Side-chain recognition between a minibinder and a Streptomyces integrase

A tryptophan, the only one in the target chain, lies beside a tyrosine in a largely helical site that also presents leucines and several arginines. The target is an integrase from Streptomyces, possibly a single domain of it, and the binder is a helical miniprotein of 93 residues. All structures and outcomes described here come from computation, and none from experiment.

Target sequence: MAHHDYAPDLLQTQREWTRTYQALAHAPASSNTALRRHLLDLSRYIAQTVPRAKQADLRRRAQGLS

Starting binder: SAVEELLRAYTEDSPDPESPAQLIFQVIIAAVLRGFSESDLRELAKMYVAAMLQEGVSREEIRSALLEDARAFESDGYTTQARIFREEAEKLR

This is the structural model for those sequences.
Amino acid sequence: MAHHDYAPDLLQTQREWTRTYQALAHAPASSNTALRRHLLDLSRYIAQTVPRAKQADLRRRAQGLS
Amino acid sequence: SAVEELLRAYTEDSPDPESPAQLIFQVIIAAVLRGFSESDLRELAKMYVAAMLQEGVSREEIRSALLEDARAFESDGYTTQARIFREEAEKLR
């Protein structure tokens, strides 16, 4: 657990998810269809690639590396 | 409930969001990907609409957003969620 490494591409995907989420959270509720679509695409990829039990750890690790 | 637990988890990650509606949209994505029941997904969709109304978004803008989001869900094969969003949009005519 303490030394768990994720593939660099997966960490980059998680970082893009975090940036997209933060951009969406600070935008008006309307007219953000592109950001919402991007968030859906990234979320789907992570869900298909990472076991649910590790997704919170991935999120934490990606934030710690940026 | 499963909905309440999911909302609590995402609220803890972003305790003071500038747009609560956008936080709820993220929760909807998570619920869809986790296979939540249609009943739970409808509850979240109603919360999403209610949050947008409280934030001052017009009925027409909410309807447009729901229809655009429905197209995105359908494109990815989430036909139940697409249908739910279209039905909510119809209520705002």

In the starting model, binder helix 2 lays Q22, F25, Q26, I29 and L33 along the site, while helix 4 faces the target from T33 to R44. Each mutant is made from the current lead, which at first is this design, and compared with it.

The substitution R34I, in binder helix 2, decreases predicted affinity. The original arginine rests against target R52 despite their shared positive charge. Isoleucine removes that apparent repulsion, but the model cannot place the mutant reliably, so the cause of the loss remains open.

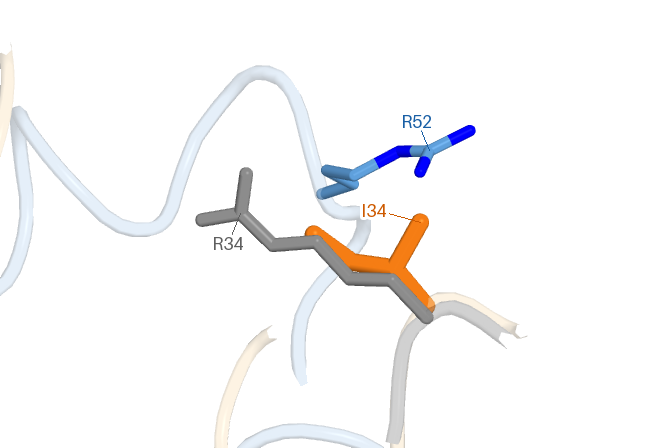
R34I beside target R52, with the old side chain gray, the new one orange and target residues blue, as in all the close-ups. In every panel, a dashed line is a polar contact in that particular model; the text follows the consensus of the predictions, so the two can differ.

With Y78R, in the loop after helix 4, the modelled interface deteriorates sharply. The tyrosine lies against target R44, and the mutant has no dependable bound arrangement. A plausible reading is that an aromatic ring suits the guanidinium group of R44, whereas another positive charge repels it.

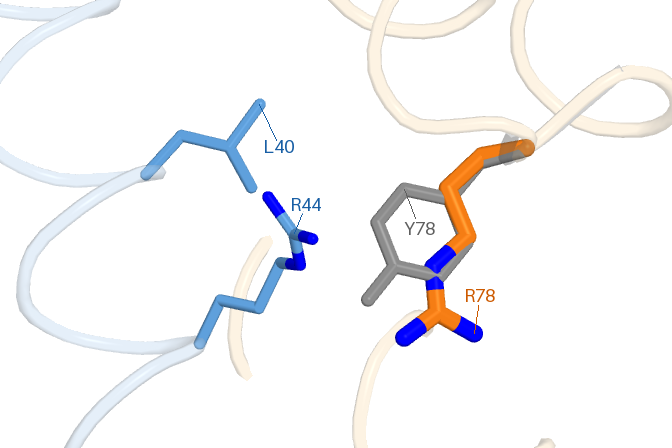
Y78R laid onto the earlier design's pose, with target L40 and R44.

The S19L mutant is much less likely to bind, by the model. Binder S19, in the loop before helix 2, only grazes target A25. Leucine may be too bulky here or may disturb the start of the helix, though the mutant's placement is too uncertain to tell.

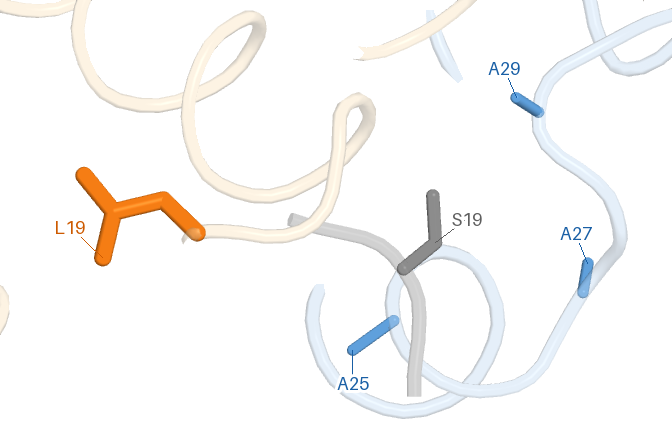
S19L superimposed on the earlier design's pose, with target A25, A27 and A29.

R34H is predicted to destabilize the complex. A shorter, mostly neutral ring replaces the arginine that leans on target R52, and no clear binding geometry emerges. Since isoleucine also falls short, the long arginine side chain may contribute more than its charge costs.

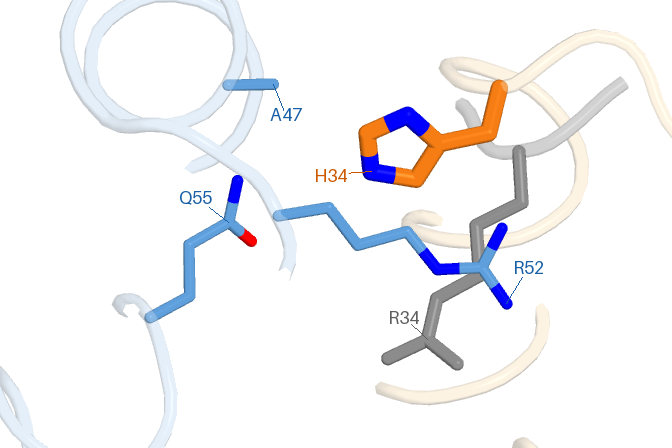
R34H with target A47, R52 and Q55.

Predicted affinity decreases steeply with L33D. The helix 2 leucine sits against target S43 and R44, while the aspartate mutant cannot be docked with confidence. An acid near an arginine might look attractive, but it probably gives up nonpolar packing and is costly to strip of water.

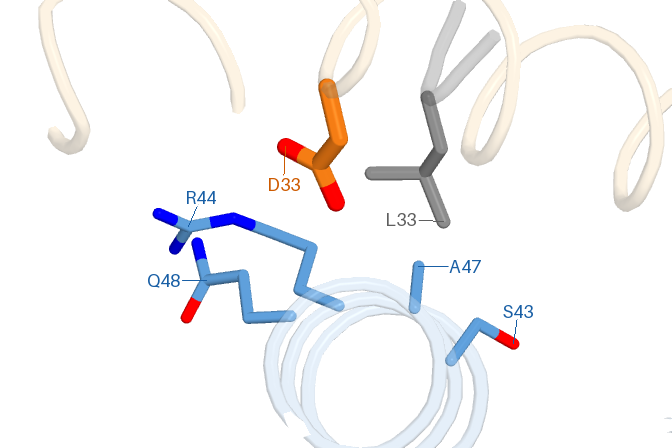
L33D with target S43, R44, A47 and Q48.

F25D, two turns earlier on the same helix, is predicted to destabilize the complex greatly. The phenylalanine offers a broad face to target R36, and with aspartate the binder's position becomes uncertain. Here too, an opposite charge seems a poor exchange for packing surface.

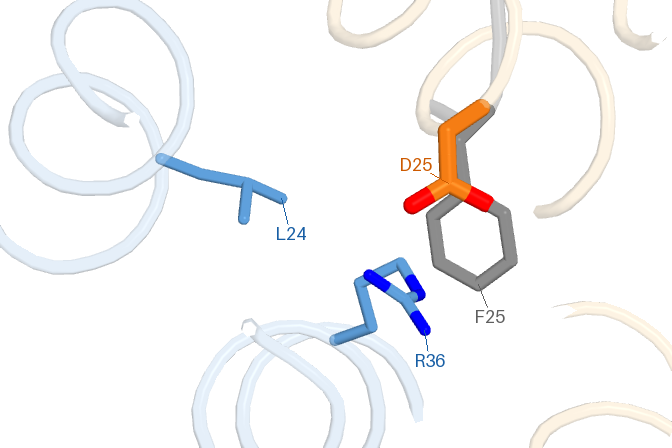
F25D laid onto the earlier design's pose, with target L24 and R36.

In helix 4, D69A makes the binder far less likely to bind, by the model. Binder D69 touches target R36 and forms a salt bridge with it. Alanine cannot pair with a charge, which probably explains why the model settles on no trustworthy complex.

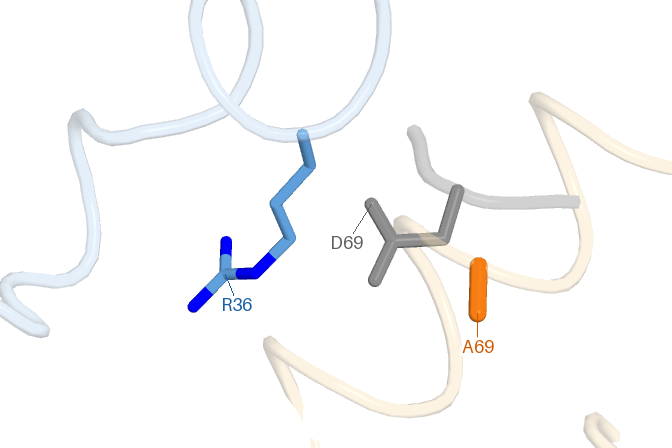
D69A beside target R36.

The modelled interface also deteriorates severely with D69E. Glutamate keeps the charge and adds a methylene group, yet the binding mode is again unresolved. The two substitutions suggest that the bridge to target R36 needs both a carboxylate and the short reach of aspartate.

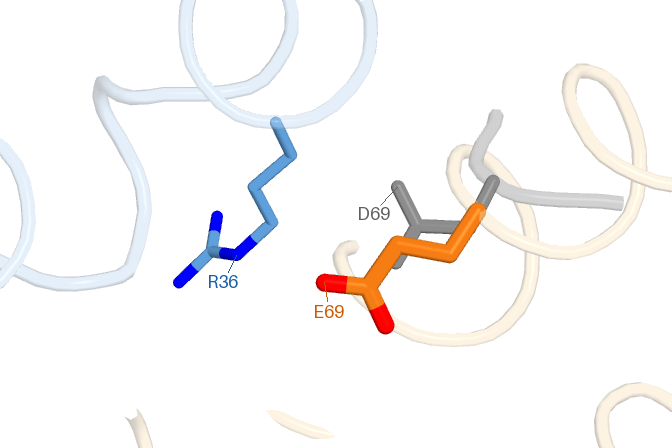
D69E beside target R36.

With D13E, in helix 1, predicted affinity increases. The aspartate forms a salt bridge with target R59; glutamate keeps it, lies against that arginine and also pairs with target R60. The extra reach appears to outweigh a lost contact between binder A72 and target R37. This mutant becomes the current lead.

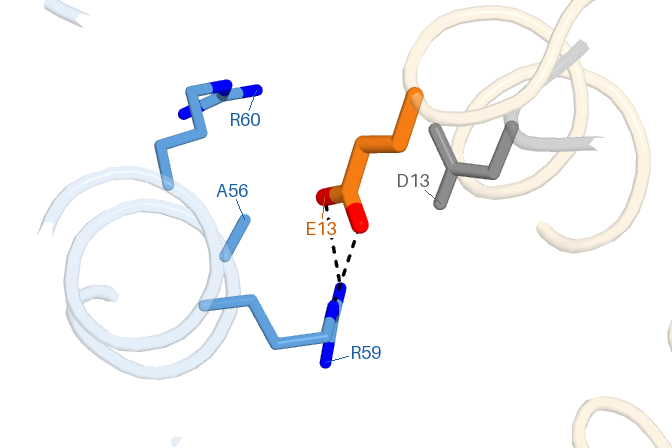
D13E with target A56, R59 and R60.

E68T is predicted to destabilize the new lead's complex strongly. Binder E68, in helix 4, rests on target T33 and hydrogen-bonds to it, whereas the mutant's contacts cannot be assigned reliably. Threonine is short, uncharged and branched, and its hydroxyl apparently cannot stand in for the carboxylate.

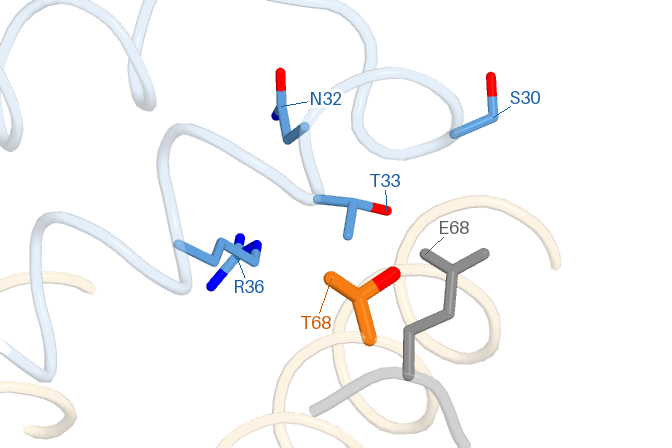
E68T with target S30, N32, T33 and R36.

E55Q, in helix 3, leaves predicted affinity essentially unchanged. Neither the acid nor the amide makes a lasting contact with the target, so the charge here seems to matter little. The current lead keeps E55.

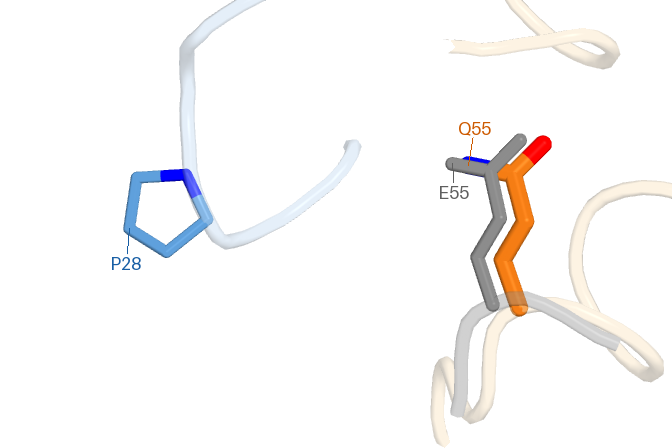
E55Q with target P28.

The Y78E mutant is less likely to bind, by the model. In the current lead the tyrosine only brushes target R44, and glutamate makes no persistent contact, although binder A72 regains target R37. With both charges unfavorable at this position, the ring itself may matter, perhaps by supporting the binder's own structure.

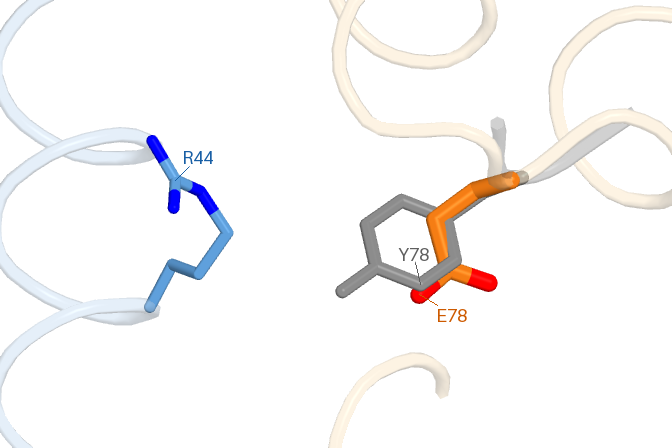
Y78E beside target R44.

The modelled interface holds about level with E68D. Aspartate preserves the hydrogen bond and the packing with target T33, while elsewhere binder Y10 slips off target R59. Unlike its neighbor at 69, this position seems to accept either acid. The substitution is not carried forward.

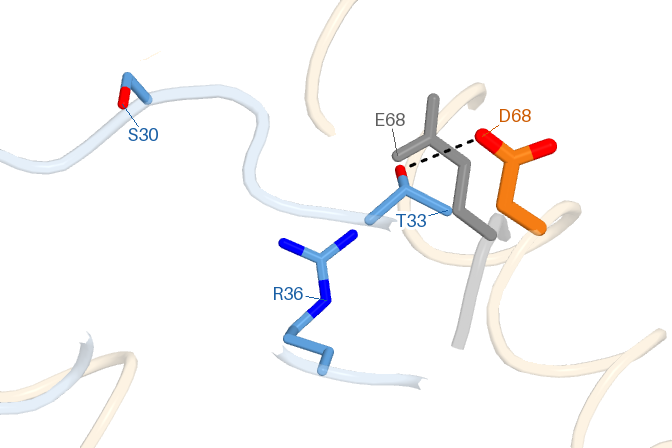
E68D with target S30, T33 and R36.

I29L, in the middle of helix 2, decreases predicted affinity. Both isomers sit against target L39 and L40. Binder Y10 loses its contact with target R59, but that also happens without penalty in E68D, so the contacts do not explain the decline.

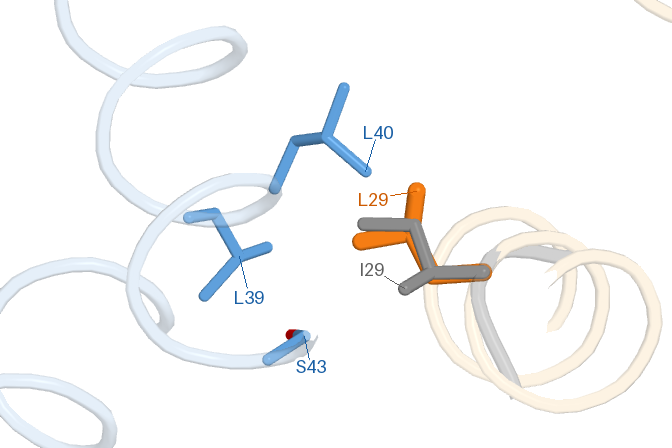
I29L with target L39, L40 and S43.

With S14F, in the loop after helix 1, the modelled interface improves greatly. The serine scarcely reaches target Y21 in the current lead, whereas phenylalanine nestles against both W17 and Y21. Covering this aromatic surface probably supplies the gain, which comes even though binder Y10 leaves target R59. The current lead is now D13E+S14F.

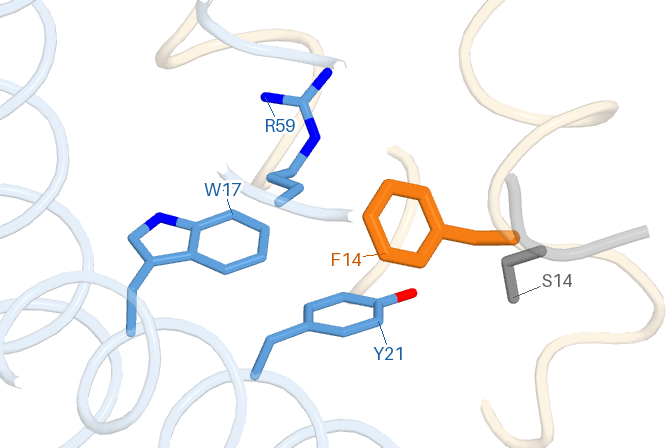
S14F with target W17, Y21 and R59.

Repeated on this background, I29L is predicted to destabilize the complex. Leucine still meets target L39 and L40, and this time binder D76 stops packing against target R44. The same outcome with a different secondary loss suggests that the branching of isoleucine fits the target's leucines better.

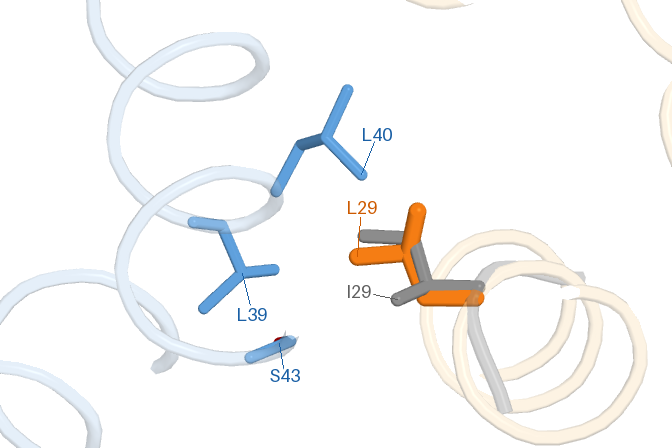
I29L in the D13E+S14F design, with target L39, L40 and S43.

Predicted affinity decreases markedly with E68A. Alanine still touches target T33 but cannot make the side-chain hydrogen bond, and target Y21 loses binder F14 while gaining binder Q22. Taken with the threonine and aspartate mutants, this points to the carboxylate as the useful feature at position 68.

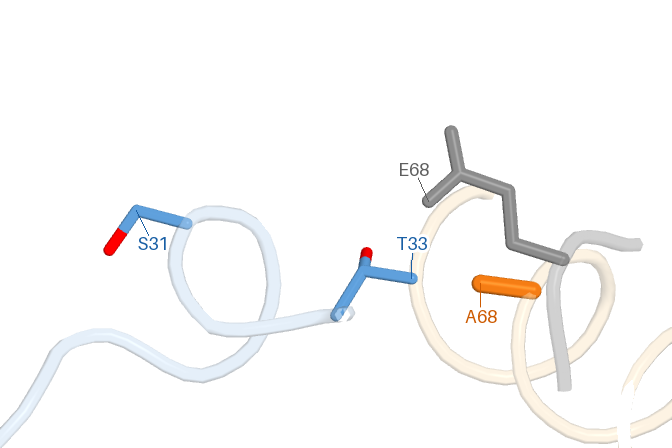
E68A with target S31 and T33.

The F25L mutant is far less likely to bind, by the model. The phenylalanine now spans target R36 and L39, whereas leucine only skims R36. Target L39 also loses binder I29 and meets binder Q26 instead. As neither leucine nor aspartate serves, the position appears to need a large, flat ring, possibly for a cation–π interaction with the arginine.

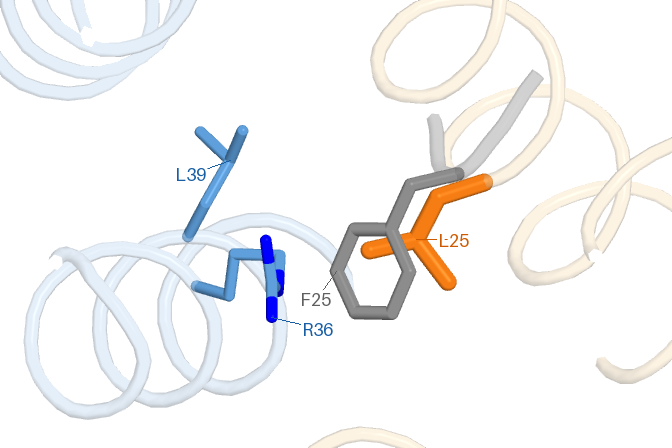
F25L with target R36 and L39.

The best design of the series is D13E+S14F, which has a confidently modelled interface and a predicted affinity far above that of the start.

Final binder: SAVEELLRAYTEEFPDPESPAQLIFQVIIAAVLRGFSESDLRELAKMYVAAMLQEGVSREEIRSALLEDARAFESDGYTTQARIFREEAEKLR

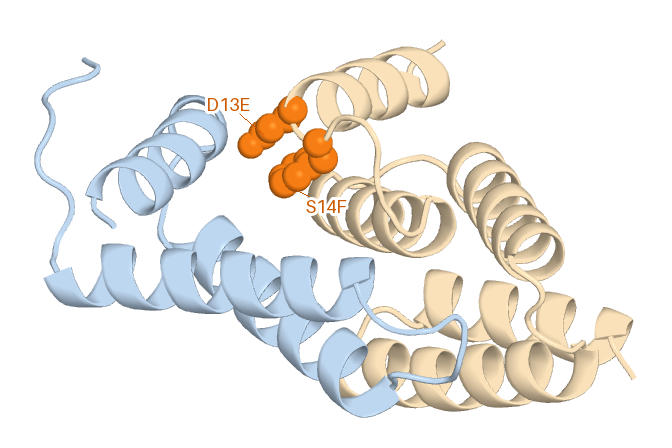
The whole final complex, with the target pale blue, the binder pale orange and the side chains changed by D13E+S14F as orange spheres.

The predictions favor a binder with a closely fitted nonpolar center on helix 2: an aromatic ring at 25 against target R36 and L39, isoleucine at 29 against L39 and L40, and leucine at 33 against S43, R44 and A47. Phenylalanine at binder position 14 extends that packing over target W17 and Y21. Around this center they favor well-placed acids, with glutamate at 13 reaching target R59, aspartate at 69 pairing with R36, and either acid at 68 hydrogen-bonding to T33. At the binder's margins, the model prefers to keep the small S19, the long R34 and the aromatic Y78.

The predictions disfavor trading a packing side chain for an acid merely because a target arginine is near, and likewise removing the carboxylate at binder position 68 or 69. They also argue against assuming that similar residues are interchangeable, since the same added methylene increases predicted affinity at position 13 and sharply decreases it at 69.